A tyrosine lies in a surface loop of the target, a CHAP domain-containing protein from Cytophagales. With a nearby proline and isoleucine it forms a nonpolar patch, which the starting minibinder covers with its first and fourth helices.

Target sequence: MLKAENRVHHVREKTNRNDHPRITLYNARKWLRPNSPYCGTSVAWAIKQAGWLLDVDYPPIARNWVLKKKHIVWSREAGPIGGQPRRNDVVVFRSYVNGTTYWHVGLLEDWQEGSIYCKTVEGNTSDRGVLGIKKPTGKEGVYDEKIRNKKDVYCVVRPYAG

Starting binder: MRLRSEEDREEVRELAEEYVNLFAGGDKSPFEALVKAFAELAERVLRGDEASPEEIARRVLEAHRDELGGFDLEPVFEAFVAFVRNARELLNR

Backbone model:
């Protein structure tokens, strides 16, 4: 879903101010300003394009993806819940930078049980940690093949309705 | 009446900051109005205001309407409603 968006549209921002024209599409013009953060809206947009029914109340907010406990399929404390994380599950990240908490979401491409890493496709992220990029530039956009340390994963959710 | 721990207050404050950041983008001039409005929404949720999310959102929007005049108020209202709904969910999980 979002992997195809990267391959076709190659969304790369010039200013890192969320100003690429495709971001307006993700942010659904009426709901948000065109230049709003788009990690949640890009994932929600991709799910909608695939014809899947998303059960997240107000998905622009990354924190909201974890509010319904029934969707959690993995957490750091519990490990897997009813099976392993899989492709197209949603990975929720939580990090602290200079005393500020940051929340972020992405789509899971690969989750190997024995690895400390997982692989994602994400919007509103940089080229850092992208497989095959030797000299990252910090340019933000939509990237697949993103290698993430599982220590940064808050939980994995399967937020689809029926 | 439900007592709210310091952890509860911090979680609601963090959620409010996330909503503010959605609308502020890189433009700092509306930031203060959004901070004030979402702070009032957060306080109402934390003290257990039982009015509907829509009623709370309407009251807060009207209280800050002049300061928010640079925004399209329809998406702001919807975000206020969503914030109240989701902050309540966060506190009750």

Every structure and binding outcome here is computed, not measured. Each step alters the parent, the best design so far. Replaced residues always belong to the binder, and the residues they touch to the target.

Q: Step 1 changes glutamate 18 to tryptophan and proline 75 to lysine. In helix 1, Glu18 lies against Ile61 and Trp103 and hydrogen-bonds to the backbone of Ala62 and Arg63. In helix 4, Pro75 touches Lys30 and Trp31. What happens?

A: The variant is far inferior by the score, with no reliable placement on the target. Tryptophan probably cannot replace a carboxylate that accepts backbone hydrogen bonds, though the lysine may also contribute.

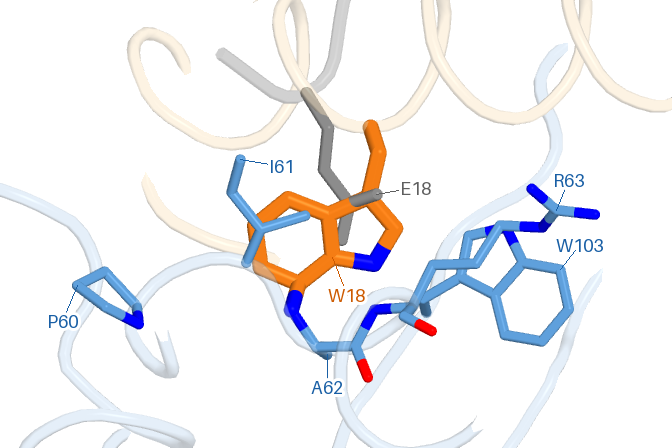
Glutamate 18 to tryptophan, with the old side chain gray, the new one orange, and target residues including Ile61, Arg63 and Trp103 blue. Here and below, any dashes link polar atoms that lie close in one sampled model; the text counts only contacts that most of the models share.

Q: Step 2 changes glutamate 14 to aspartate and leucine 22 to alanine, both in helix 1. Glu14 grazes Thr101, while Leu22 nestles among Leu32, Tyr58, Pro60 and Ile61, its backbone hydrogen-bonded to Ser36. How do shorter side chains fare?

A: The modelled interface deteriorates. Asp14 has no stable partner, Ala22 touches only Trp31, and binder Glu18 and Phe23 lose contacts with Ile61 and Arg33, respectively. Alanine likely underfills the nonpolar patch.

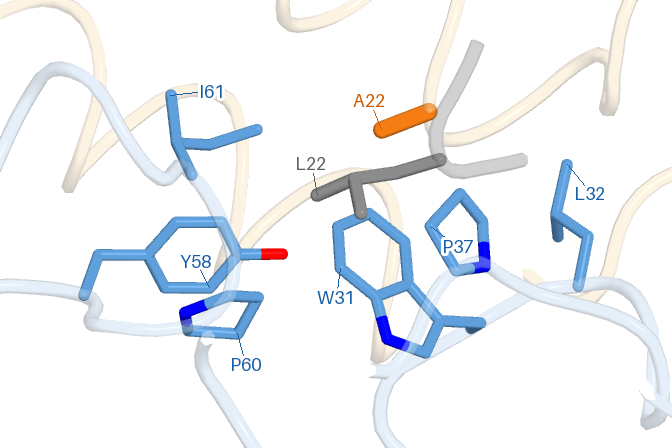
Leucine 22 to alanine, with target Trp31, Leu32, Tyr58, Pro60 and Ile61.

Q: Lys36 in helix 2 makes no lasting contact, and Ala79 in helix 4 rests on Tyr58. What follows from changing lysine 36 to arginine and alanine 79 to proline?

A: This step is predicted to be very harmful, and no dependable complex emerges. Proline, lacking a backbone amide hydrogen, may distort the helix over Tyr58.

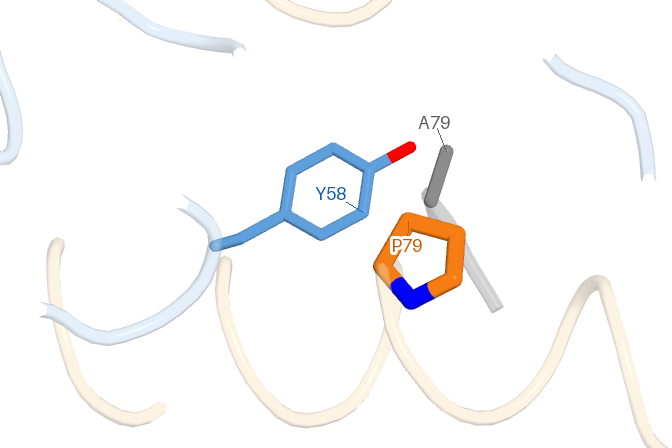
Alanine 79 to proline, beside target Tyr58.

Q: Step 4 changes glutamate 18 to lysine and arginine 93 to lysine. Glu18 holds the target backbone, and the terminal Arg93 sits near the similarly charged Arg63. What is the effect?

A: The design is predicted to bind much worse, and its position is uncertain. Lysine's side chain cannot accept hydrogen bonds, which makes position 18 the likelier cause.

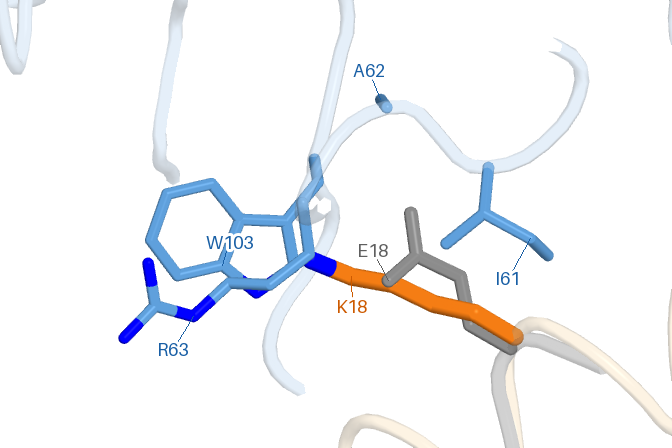
Glutamate 18 to lysine, overlaid on the parent's pose near target Ile61, Ala62, Arg63 and Trp103.

Q: What if glutamate 18 to lysine comes with leucine 22 to glutamine, altering both neighbours of target Ile61?

A: The modelled interface deteriorates sharply, leaving no convincing arrangement. Besides the charge reversal, a polar amide probably suits the nonpolar patch poorly.

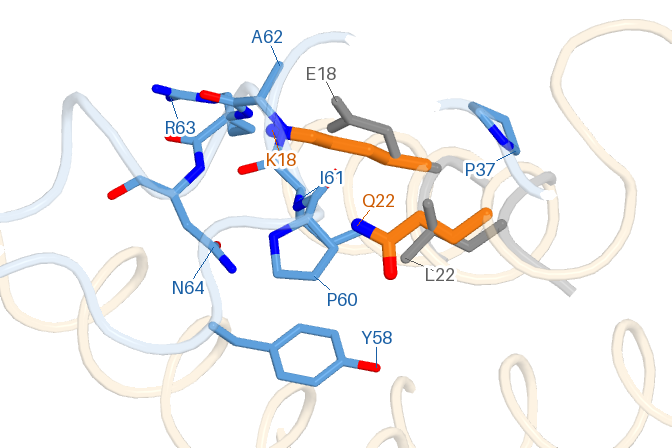
Leucine 22 to glutamine and glutamate 18 to lysine, overlaid on the parent's pose near target Tyr58, Ile61 and Arg63.

Q: Step 6 changes glutamate 89 to arginine and arginine 93 to asparagine. Glu89, in helix 4, leans on Leu67, and Arg93 lies near Arg63. How does this compare?

A: It is superior by the score and becomes the parent. Arg89 touches Leu67 and Lys68, despite the latter's positive charge. Asn93 hydrogen-bonds to the Leu67 backbone and meets Lys69, while binder Pro75 leaves Lys30. The new bond and reduced repulsion from Arg63 plausibly explain the gain.

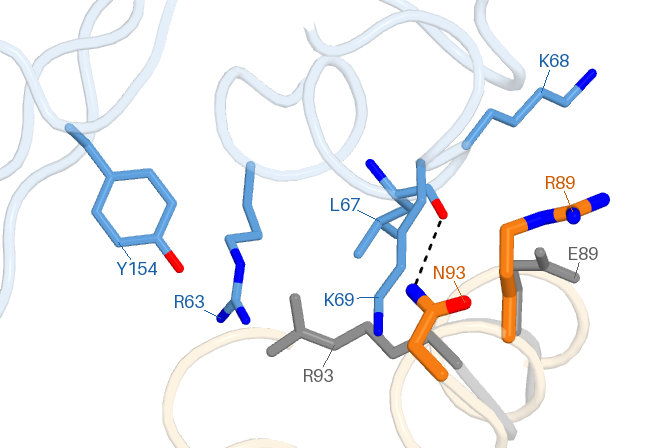
Arginine 93 to asparagine and glutamate 89 to arginine, with target Arg63, Leu67, Lys68 and Lys69.

Q: Leu22 occupies the nonpolar patch, and Arg89 lies along Leu67 and Lys68. What comes of changing leucine 22 to methionine and arginine 89 to tryptophan?

A: Predicted binding is far worse, with no trustworthy placement. The patch may need leucine's branched shape, or tryptophan may be too bulky; this step cannot separate the two.

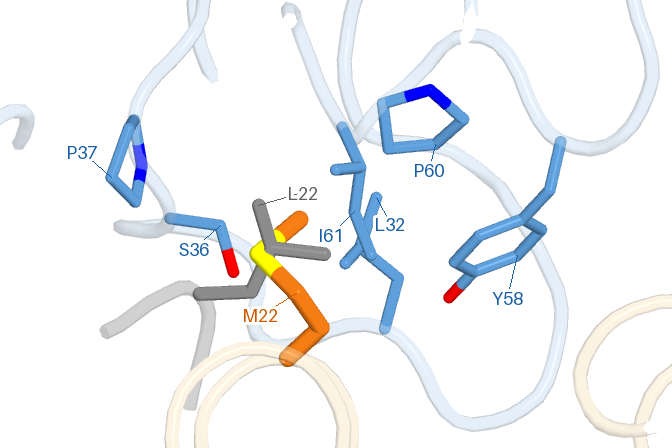
Leucine 22 to methionine, among target Leu32, Tyr58, Pro60 and Ile61.

Q: Step 8 changes asparagine 21 to tyrosine and asparagine 86 to tyrosine. Asn21 in helix 1 brushes Pro37. Asn86 in helix 4 hydrogen-bonds to the Asp57 backbone and fits against Asp57, Asn64 and Leu67. What do the rings do?

A: Together they are predicted to be very harmful, and the binder finds no clear position. A ring at 86 probably crowds a space suited to a small amide.

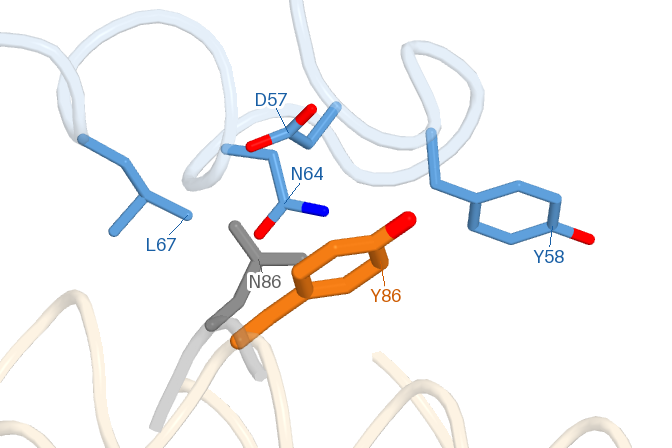
Asparagine 86 to tyrosine, with target Asp57, Tyr58, Asn64 and Leu67.

Q: Tyr19 in helix 1 contacts Tyr58 and Ile61 and hydrogen-bonds to Asn64, while Arg89 touches Leu67 and Lys68. What about tyrosine 19 to serine with arginine 89 to valine?

A: The modelled interface deteriorates greatly. Ser19 only skims Ile61, and Val89 keeps just Leu67. Losing the ring's packing and the bond to Asn64 is probably much of the cost.

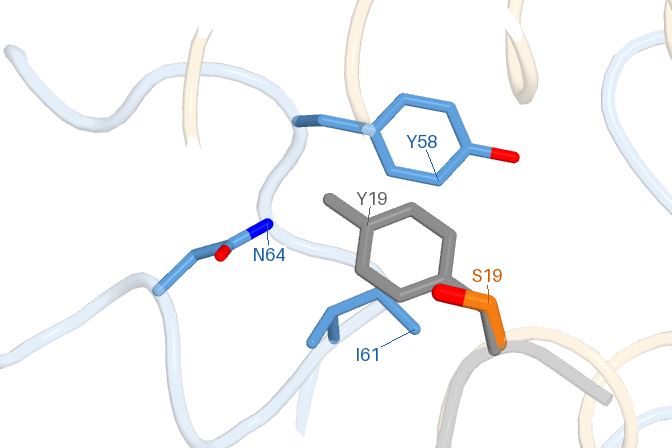
Tyrosine 19 to serine, with target Tyr58, Ile61 and Asn64.

Q: Step 10 changes aspartate 27 to serine, at a loop position without lasting contacts, and asparagine 93 to arginine, where Asn93 engages Leu67 and Lys69. Which way does it go?

A: The variant is inferior by the score. Ser27 stays unengaged, and Arg93 bonds through its backbone to Lys69. The lost hydrogen bond to Leu67 may account for the decline.

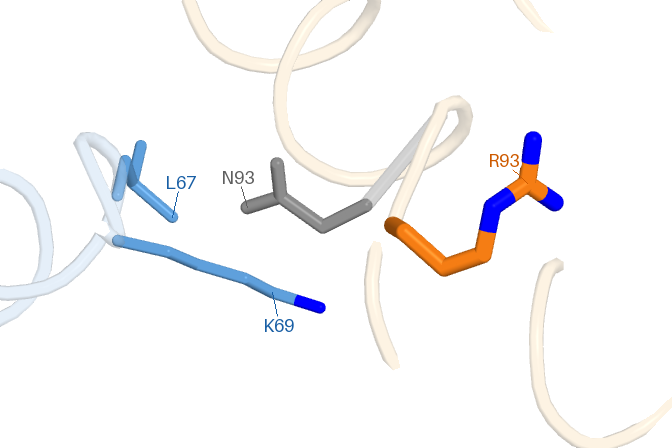
Asparagine 93 to arginine, beside target Leu67 and Lys69.

Q: Glu18 lies against Ile61 and Trp103, and Ala82 in helix 4 against Tyr58. How does the design respond to glutamate 18 to tyrosine and alanine 82 to leucine?

A: It is predicted to bind far worse, without a reliable docked structure. Like tryptophan and lysine, tyrosine removes the carboxylate at 18, and leucine may also crowd Tyr58.

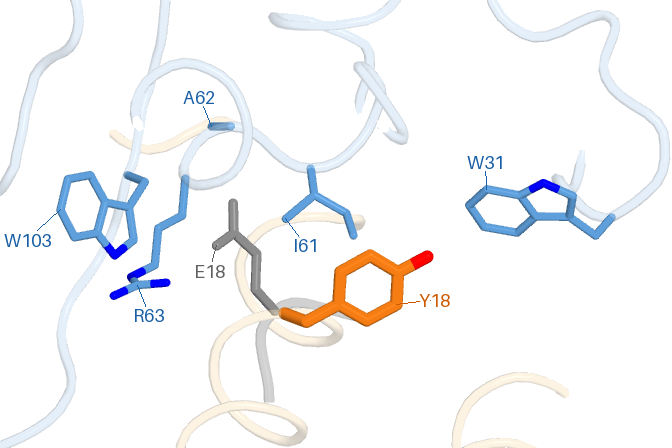
Glutamate 18 to tyrosine, with target Ile61, Ala62, Arg63 and Trp103.

Q: Step 12 changes asparagine 86 to histidine and arginine 89 to valine. Both old residues touch Leu67, and Asn86 bonds to Asp57. What results?

A: This pair is far inferior by the score, and its placement is unresolved. Val89 still allowed a defined complex in step 9, so suspicion falls on histidine, another ring at 86.

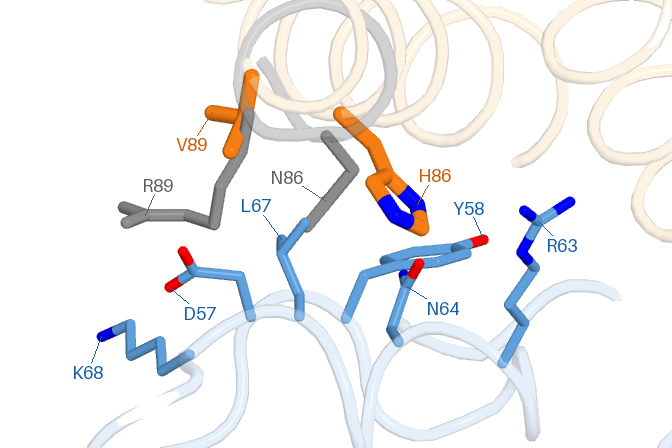
Asparagine 86 to histidine and arginine 89 to valine, with target Asp57, Asn64, Leu67 and Lys68.

Q: The terminal Met1 has no regular partner, and Gly26, in a loop, lightly touches Asn35. What do methionine 1 to serine and glycine 26 to methionine bring?

A: They are predicted to be helpful, and both are carried forward. Ser1 remains free, Met26 rests on Arg33, and binder Arg89 gains a salt bridge to Asp57. Methionine may help by covering the nonpolar stem of Arg33.

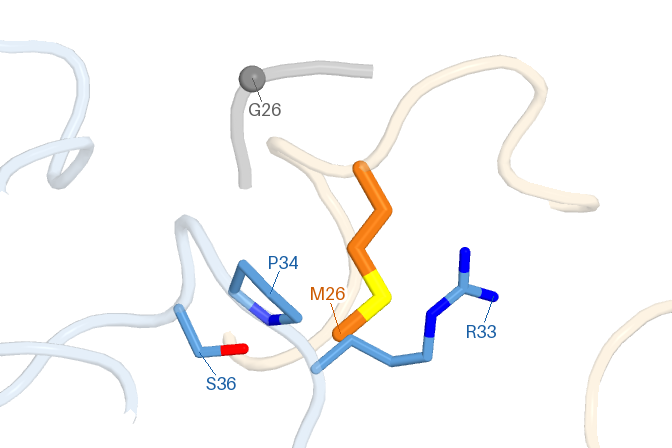
Glycine 26 to methionine, with the old binder overlaid on the new pose near target Arg33, Pro34 and Ser36.

Q: Step 14 changes glutamate 11 to aspartate and valine 81 to alanine. Glu11 in helix 1 forms a salt bridge with Arg63, while Val81 in helix 4 has no persistent contact. Does trimming them matter?

A: The modelled interface improves, giving a new parent. Asp11 keeps the bridge and adds a backbone hydrogen bond to Arg63, which now also pairs with binder Glu14. Ala81 stays unengaged. The shorter acid may let Arg63 reach both carboxylates.

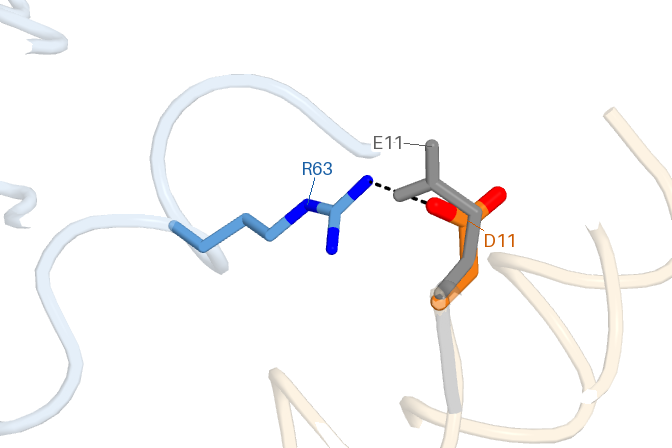
Glutamate 11 to aspartate, beside target Arg63.

Q: In this parent, Met26 only grazes Arg33, and Pro75 rests on Trp31. What happens with methionine 26 to glycine and proline 75 to alanine?

A: Predicted binding is worse. Gly26 brushes Asn35, Ala75 retains Trp31, and binder Glu78 gains a salt bridge to Lys30. These contacts do not explain the decline; added backbone flexibility might.

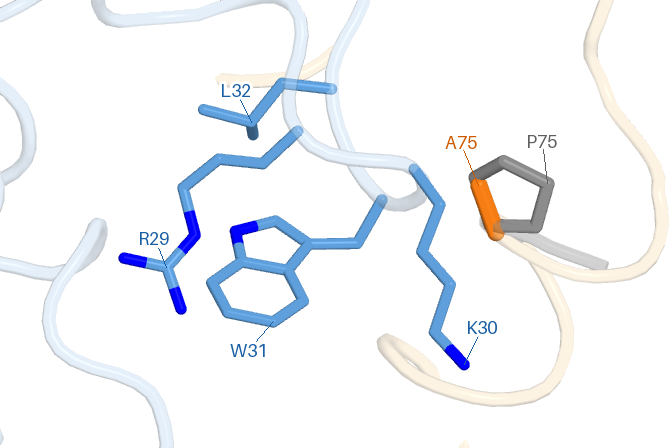
Proline 75 to alanine, with target Arg29, Lys30, Trp31 and Leu32.

The best design comes from step 14. It carries the replacements of steps 6, 13 and 14 and is far superior to the start by the score.

Final binder: SRLRSEEDREDVRELAEEYVNLFAGMDKSPFEALVKAFAELAERVLRGDEASPEEIARRVLEAHRDELGGFDLEPVFEAFAAFVRNARRLLNN

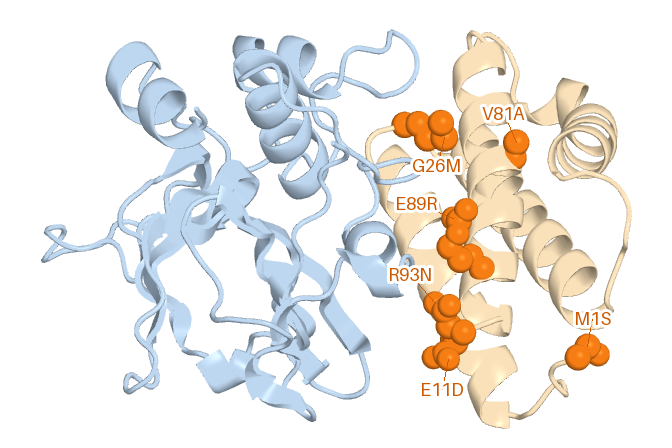
The final complex, with the target pale blue, the binder pale orange, and side chains that differ from the start as orange spheres.

Because replacements came in pairs, the needs of single positions remain inferences. At the centre, the predictions favor binder Leu22 and aromatic Tyr19 against target Tyr58 and Ile61, with small alanines at binder positions 79 and 82. Around this core they favor side chains that hydrogen-bond to the target backbone: Glu18 to Ala62 and Arg63, Asn86 to Asp57, and Asn93 to Leu67. They also favor binder acids at 11 and 14 for target Arg63, arginine at 89 for target Asp57, and possibly methionine at 26.

In the binder, the predictions argue against rings or positive charge at 18, shrinking 19, replacing leucine at 22, proline at 79, bulk at 82 or 86, and arginine at 93.